Researcher: The target is a DUF3284 domain-containing protein from Jeotgalibacillus, possibly just one domain of it: MGALNQTMVIERPIETVFNETIQMEKSPEIMDQVISVKKLTEGPIGEGTRYEEVRDLGGRKVQSELVVTEFEENQSYAVTSEQNGVKIKFRYTFREEGQNSTFVTFDGTITTEGFARSLFKGMIVRMISKEELFHLQKLKKYIESRTEDTHDENND

The starting design is a 66-residue minibinder: DYDLDFDDPEVQWYFDIFMAAAKDSIEDGDEEEFKHDADAFIEAYGEDNPEIREVAERMYRENFLN

This is the structural model for those sequences.
């Protein structure tokens, strides 16, 4: 589970951090391996929102569908992909650390259906762990570089 | 050089995963990891797709034995 259990303090208010984290279509600007993300459903982002994601996997483009499976404003957010007997869930939690600081957790779970597919689980976990190793650090840099700090000293 | 096209999109999906993992194992020189991954792929899909064993054995020979 290595890199699939990360924590980070992002120096922004919880509403800013949550609202930026759920913008999945911005993932190509955050993660090098993500080529594109397109929202497939209309309306505001929430439980049941679907995305088409394309990733570069060792020079090969791999497409998957992501579904928002948890959405609790300023508390938690999860996306799940289920493909070829593999289910991958990425879950974030958010907690105020201070007026301008948010404690974020990120965890990933991978489950497989059937014996043949279970033989790939270690390979899949290893590959995803490598891809997501600095996920929250990259998210932190992205959020802090494009949003204004609400602390008065930074807004002078 | 090692590319294969499978009619079954599930097999193709897992082949792409194996190829990415194998690239890492070869770059790292991790022979045991490569063998473990190749054995898993062959066990899962090799009976119905004999080209899997053939390509995995060629990759192993070309990248770890020579």
């Amino acid at each position: 589970m290595g890199a699939l259990n990360q924590t980070m303090v992002i120096e922004r208010p919880i509403e800013t951090v949550f609202n930026e984290t759920i913008q999945m279509e911005k993932s190509p600007e955050i993660m090098d391996q993500v080529i594109s993300v397109k929202k497939l459903t209309e309306g505001p982002i929430g439980e049941g929102t679907r995305y088409e994601e394309v990733r570069d996997l060792g020079g090969r483009k791999v497409q998957s569908e992501l579904v928002v499976t948890e959405f609790e404003e300023n508390q938690s957010y999860a996306v799940t992909s289920e493909q070829n007997g593999v289910k991958i869930k990425f879950r974030y939690t958010f907690r105020e650390e201070g007026q301008n600081s948010t404690f974020v957790t990120f965890d990933g779970t991978i489950t497989t259906e059937g014996f043949a597919r279970s033989l790939f689980k270690g390979m899949i976990v290893r590959m995803i762990s490598k891809e997501e190793l600095f996920h929250l650090q990259k998210l932190k840099k992205y959020i802090e570089s494009r949003t204004e700090d609400t602390h008065d000293e930074n807004n002078d | 050089d090692y590319d294969l096209d499978f009619d079954d999109p599930e097999v193709q999906w897992y082949f792409d995963i194996f190829m990415a993992a194998a690239k890492d194992s070869i770059e790292d020189g991790d022979e045991e990891e490569f063998k473990h991954d190749a054995d898993a792929f062959i066990e899962a899909y090799g009976e119905d797709n004999p080209e899997i064993r053939e390509v995995a054995e060629r990759m192993y020979r070309e990248n770890f034995l020579n």

Where does it sit?

Modeller: Binder helices 1 and 2 cover a helical stretch of the target, with hydrophobic A116, L119, F120, M123, I124 and M127 among positively charged R117, R126 and K130. Helix 1 also reaches the target's L57, R60, Q83, N84 and V86, on strands and a loop. All structures and binding effects here come from computation, not measurement. Each mutant is compared with the parent sequence, the best design so far.

Researcher: What does W13F do?

Modeller: It is expected to help, and joins the parent sequence. In helix 1, the smaller ring keeps tryptophan's contacts with target Q83, N84 and V86 and adds V62, so it may fit this surface better.

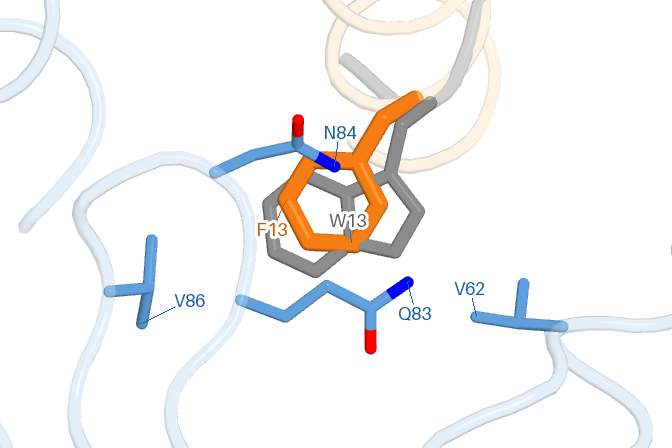
W13F beside target V62, Q83, N84 and V86, with the old side chain gray, the new one orange and target residues blue. In every panel, a dashed line is a polar contact in that particular model; only those that persist from model to model count as bonds in the text.

Researcher: And F15P?

Modeller: That is expected to hurt badly. Position 15 lets go of target R60, and the binder's F13 and Y14 lose hold of Q83 and V86, respectively, despite new polar contacts elsewhere. Proline lacks a backbone NH and probably distorts helix 1.

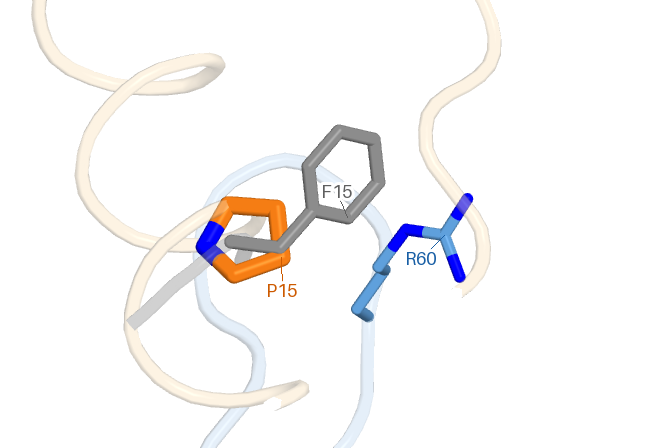
F15P with target R60.

Researcher: How about Y14W with D37E?

Modeller: The pair is expected to hurt considerably, though the contacts hardly explain why. W14 keeps tyrosine's hydrogen bond to the target's N84 backbone and adds I124, while E37 in helix 2 still forms a salt bridge with R126. Binder A44 does leave A116. Either larger side chain might strain the fit.

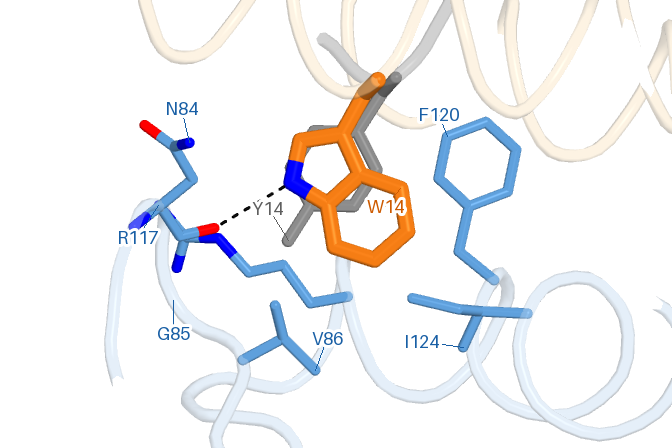
Y14W among target N84, V86, R117, F120 and I124.

Researcher: What about F41V?

Modeller: Little change is expected, so the parent sequence stays. Valine still touches target F120 from helix 2, suggesting that this contact needs no aromatic ring.

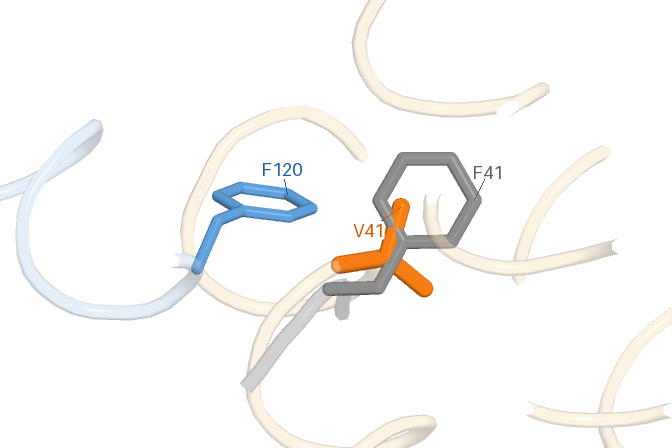
F41V beside target F120.

Researcher: Take F15E, D16E and E43A together.

Modeller: They are expected to hurt severely, and the mutant cannot be placed reliably on the target. In the parent sequence, binder F15 and D16 meet target R60, and E43 touches L119. Opposite charges facing an arginine are apparently no guarantee, though the blame cannot be assigned.

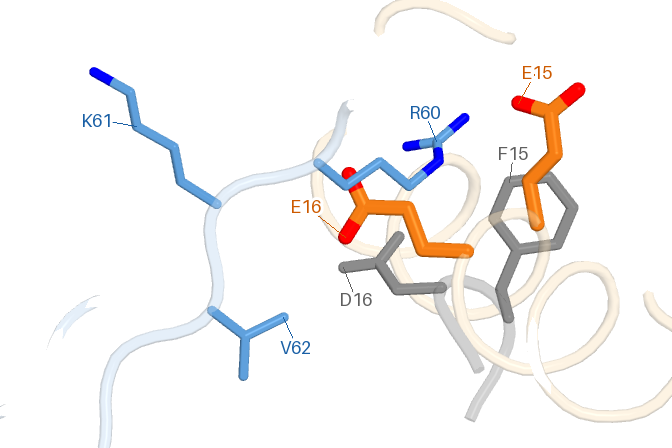
F15E and D16E near target R60 and V62, with the mutant overlaid on the parent's pose.

Researcher: What happens with Y14I and E33P?

Modeller: This mutant is expected to hurt greatly. Isoleucine retains target F120 but gives up V86, R117 and the hydrogen bond to N84, presumably lacking tyrosine's reach and hydroxyl. Proline removes the salt bridge to R126 and may also disturb helix 2.

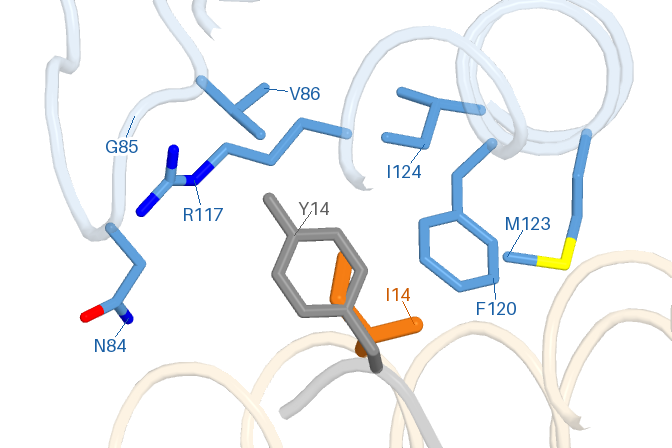
Y14I among target N84, V86, R117 and F120.

Researcher: And Y14S, A21L and E33D?

Modeller: These are expected to hurt a great deal, and the binder's placement becomes uncertain. Serine removes the ring lying against target V86 and F120, leucine may crowd M123, and aspartate has less reach toward R126. Any could contribute.

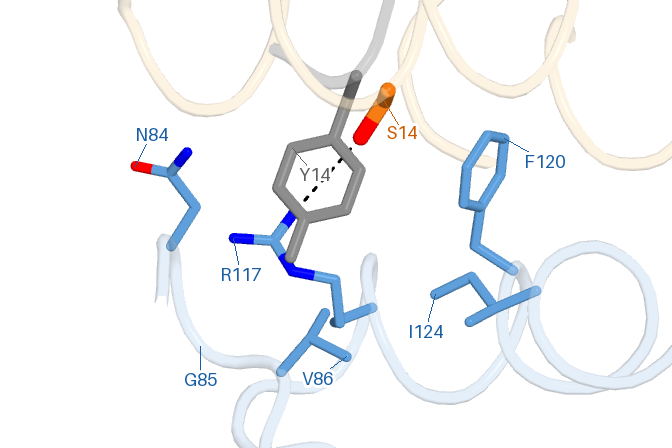
Y14S among target N84, V86, R117 and F120.

Researcher: How do D24Q, E33Y and Y45M fare?

Modeller: Together they are expected to hurt. The new side chains still touch target K130, R126 and F120, respectively, but the salt bridges from positions 24 and 33 vanish. Weaker charge pairing is one possible cause, and losing the ring at 45 is another.

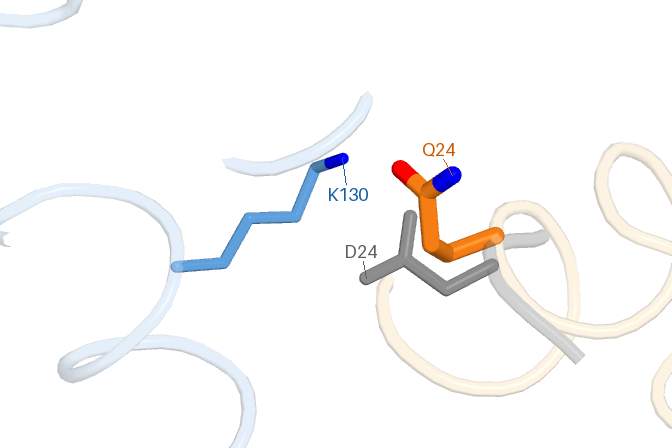
D24Q beside target K130.

Researcher: What of E10D with A40Q?

Modeller: The expected effect is about neutral. In helix 1, the shorter acid keeps its salt bridge to target R117 but leaves N84. In helix 2, glutamine adds a hydrogen bond to the L119 backbone. The changes may cancel, or both may be minor.

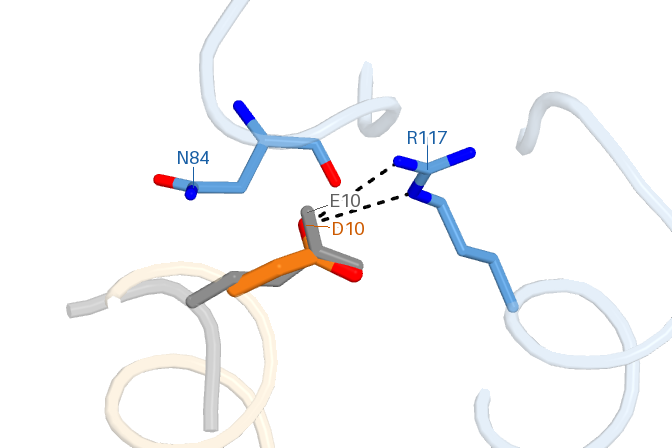
E10D with target N84 and R117.

Researcher: Consider D3T, I17K and D24Y.

Modeller: That set is expected to hurt heavily, with no dependable binding arrangement emerging. It removes the acids paired with target R60 and K130, and puts a charge where isoleucine meets I124 and M127. Burying lysine there is plausibly costly, but its effect is not isolated.

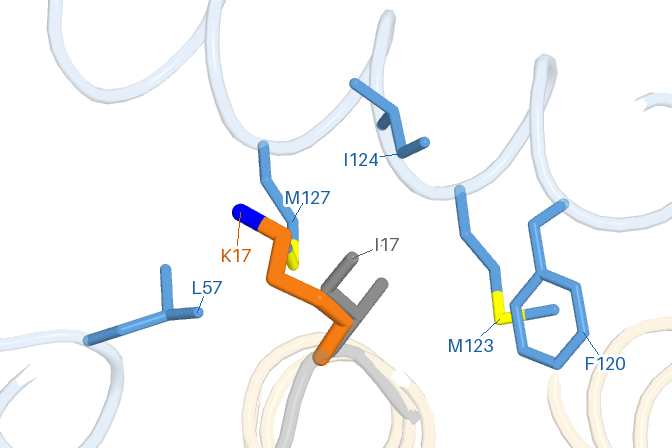
I17K near target M123, I124 and M127, with the mutant overlaid on the parent's pose.

Researcher: And A21S with E33M?

Modeller: No real difference is expected. Serine stays against target M123 and gains a hydrogen bond to R126, while methionine touches R126 without the salt bridge. That bridge seems dispensable, at least alongside the serine.

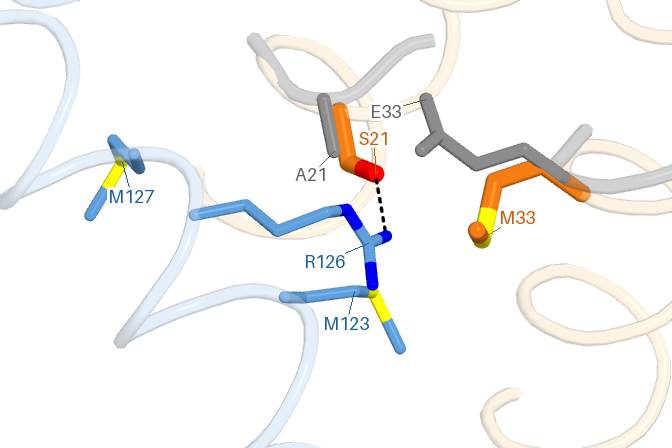
A21S and E33M beside target M123, R126 and M127.

Researcher: What does D37V do alone?

Modeller: It is expected to hurt sharply. Valine still touches target M123 but cannot pair with R126, and binder F18 loses M123. Since the mutant containing E37 kept the bridge and also fared poorly, geometry may matter here as well as charge.

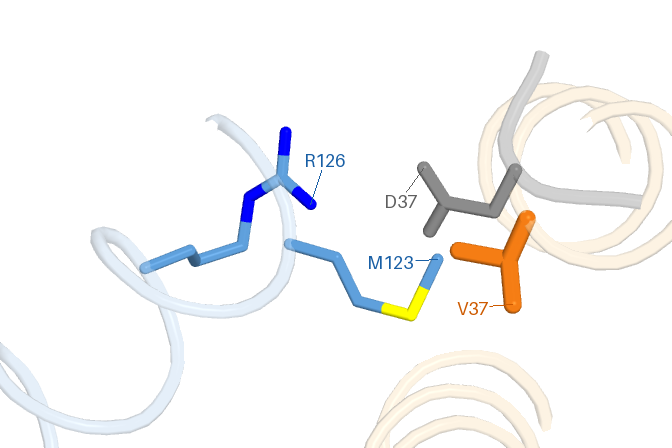
D37V beside target M123 and R126.

Researcher: How about M19Q?

Modeller: It is expected to leave binding much the same. Glutamine drops methionine's contact with target R60, as does nearby binder F15, so these helix 1 contacts look peripheral.

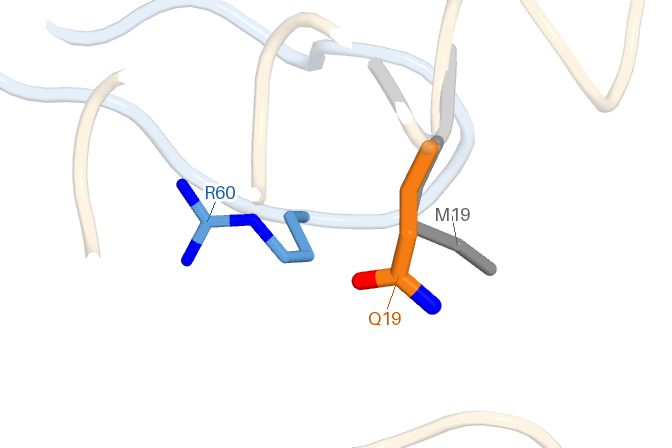
M19Q with target R60.

Researcher: What about A20N, K23R and A44V?

Modeller: The combination is expected to help, and all three enter the parent sequence. In helix 1, asparagine adds target M127 to alanine's L57 contact, and arginine hydrogen-bonds to the backbone of G58, which lysine only grazed. Valine offers A116 and F120 more hydrophobic surface. The binder's L4 backbone and D5 also engage R60. No single mutation can take the credit.

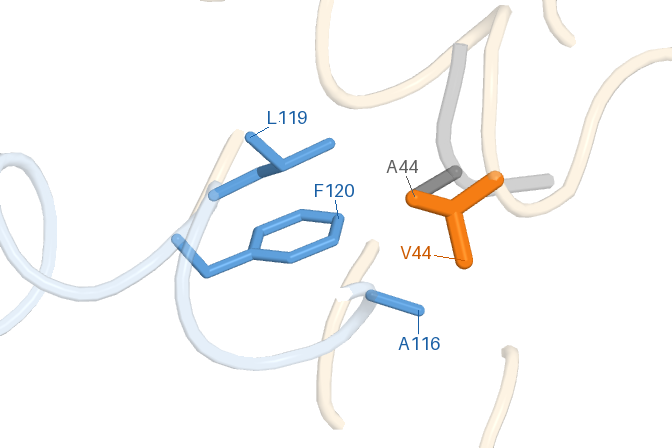
A44V against target A116, L119 and F120.

Researcher: Then E33S with V44L?

Modeller: This pair is expected to hurt. Serine loses contact with target R126. Leucine keeps A116 and F120, but binder Y45 comes off F120, perhaps displaced by its bulkier neighbor.

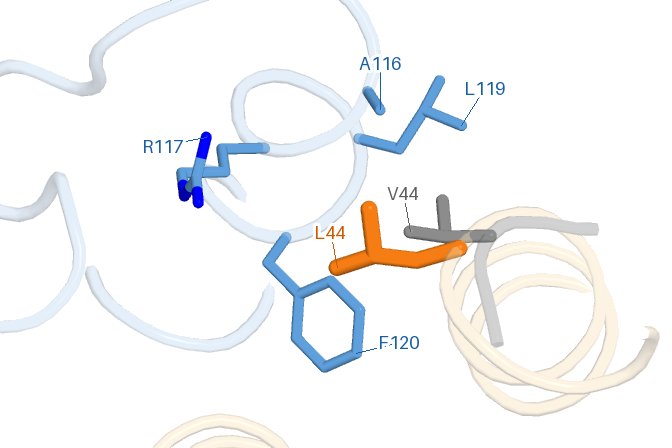
V44L among target A116, R117, L119 and F120.

Researcher: And D16L with E33Q?

Modeller: They are expected to help, and both are carried forward. Each trades a salt bridge for an uncharged contact, L16 with target R60 and Q33 with R126. Leucine may suit the arginine's hydrocarbon stem, and it favors a helix more than aspartate does. Binder D3, D5 and D37 still supply the opposite charges, which may make the trade affordable.

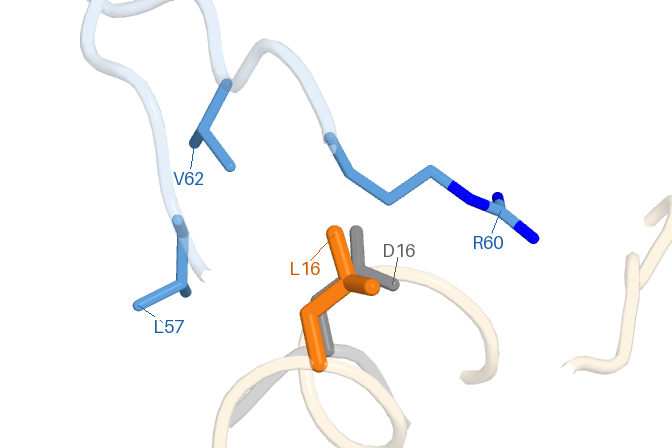
D16L beside target L57, R60 and V62.

Researcher: What do F13L and I17N do?

Modeller: They are expected to hurt substantially, leaving no trustworthy model of the complex. Leucine removes the ring against target Q83, N84 and V86, and asparagine puts a polar group where isoleucine meets M123, I124 and M127. Either could undermine helix 1's hold.

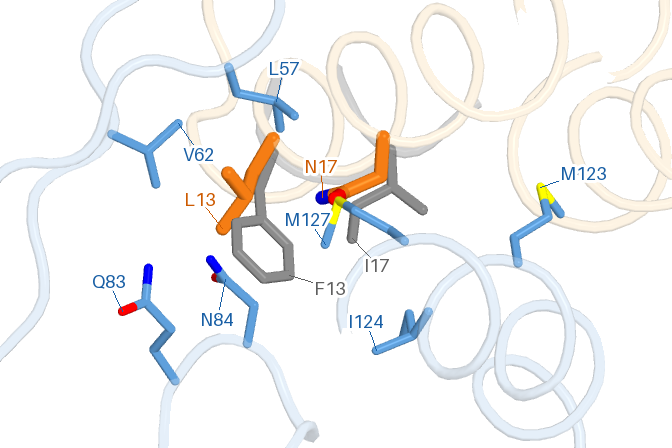
F13L and I17N near target Q83, N84, M123, I124 and M127, with the mutant overlaid on the parent's pose.

Researcher: Which design comes out best?

Modeller: The one carrying W13F, D16L, A20N, K23R, E33Q and A44V, predicted to bind far better than the start, with a confidently modelled interface: DYDLDFDDPEVQFYFLIFMNAARDSIEDGDEEQFKHDADAFIEVYGEDNPEIREVAERMYRENFLN

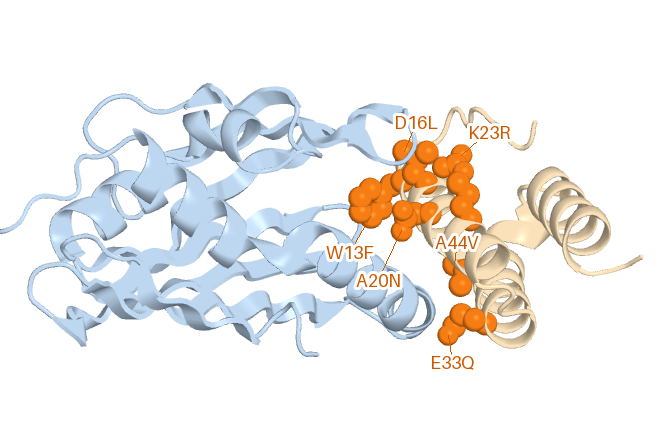
The whole final complex, target pale blue and binder pale orange, with side chains that differ from the start as orange spheres.

Researcher: So what does this target want from a binder?

Modeller: The predictions favor a hydrophobic center on helix 1: phenylalanine at 13 against target Q83, N84 and V86, tyrosine at 14 spanning N84 to F120, and isoleucine at 17 against M123, I124 and M127. The evidence for 14 and 17 comes only from combined mutations. On helix 2, they favor aspartate at 37 for R126 and valine at 44 by A116 and F120, while 41 tolerates a smaller hydrophobic residue.

Around the edge, the best design keeps acids at 3, 5, 10 and 24 facing target R60, R117 and K130, but does well with uncharged L16 and Q33. The predictions argue against proline within the helices, polar or charged residues at 17, replacing Y14, and giving up the aspartate at 37.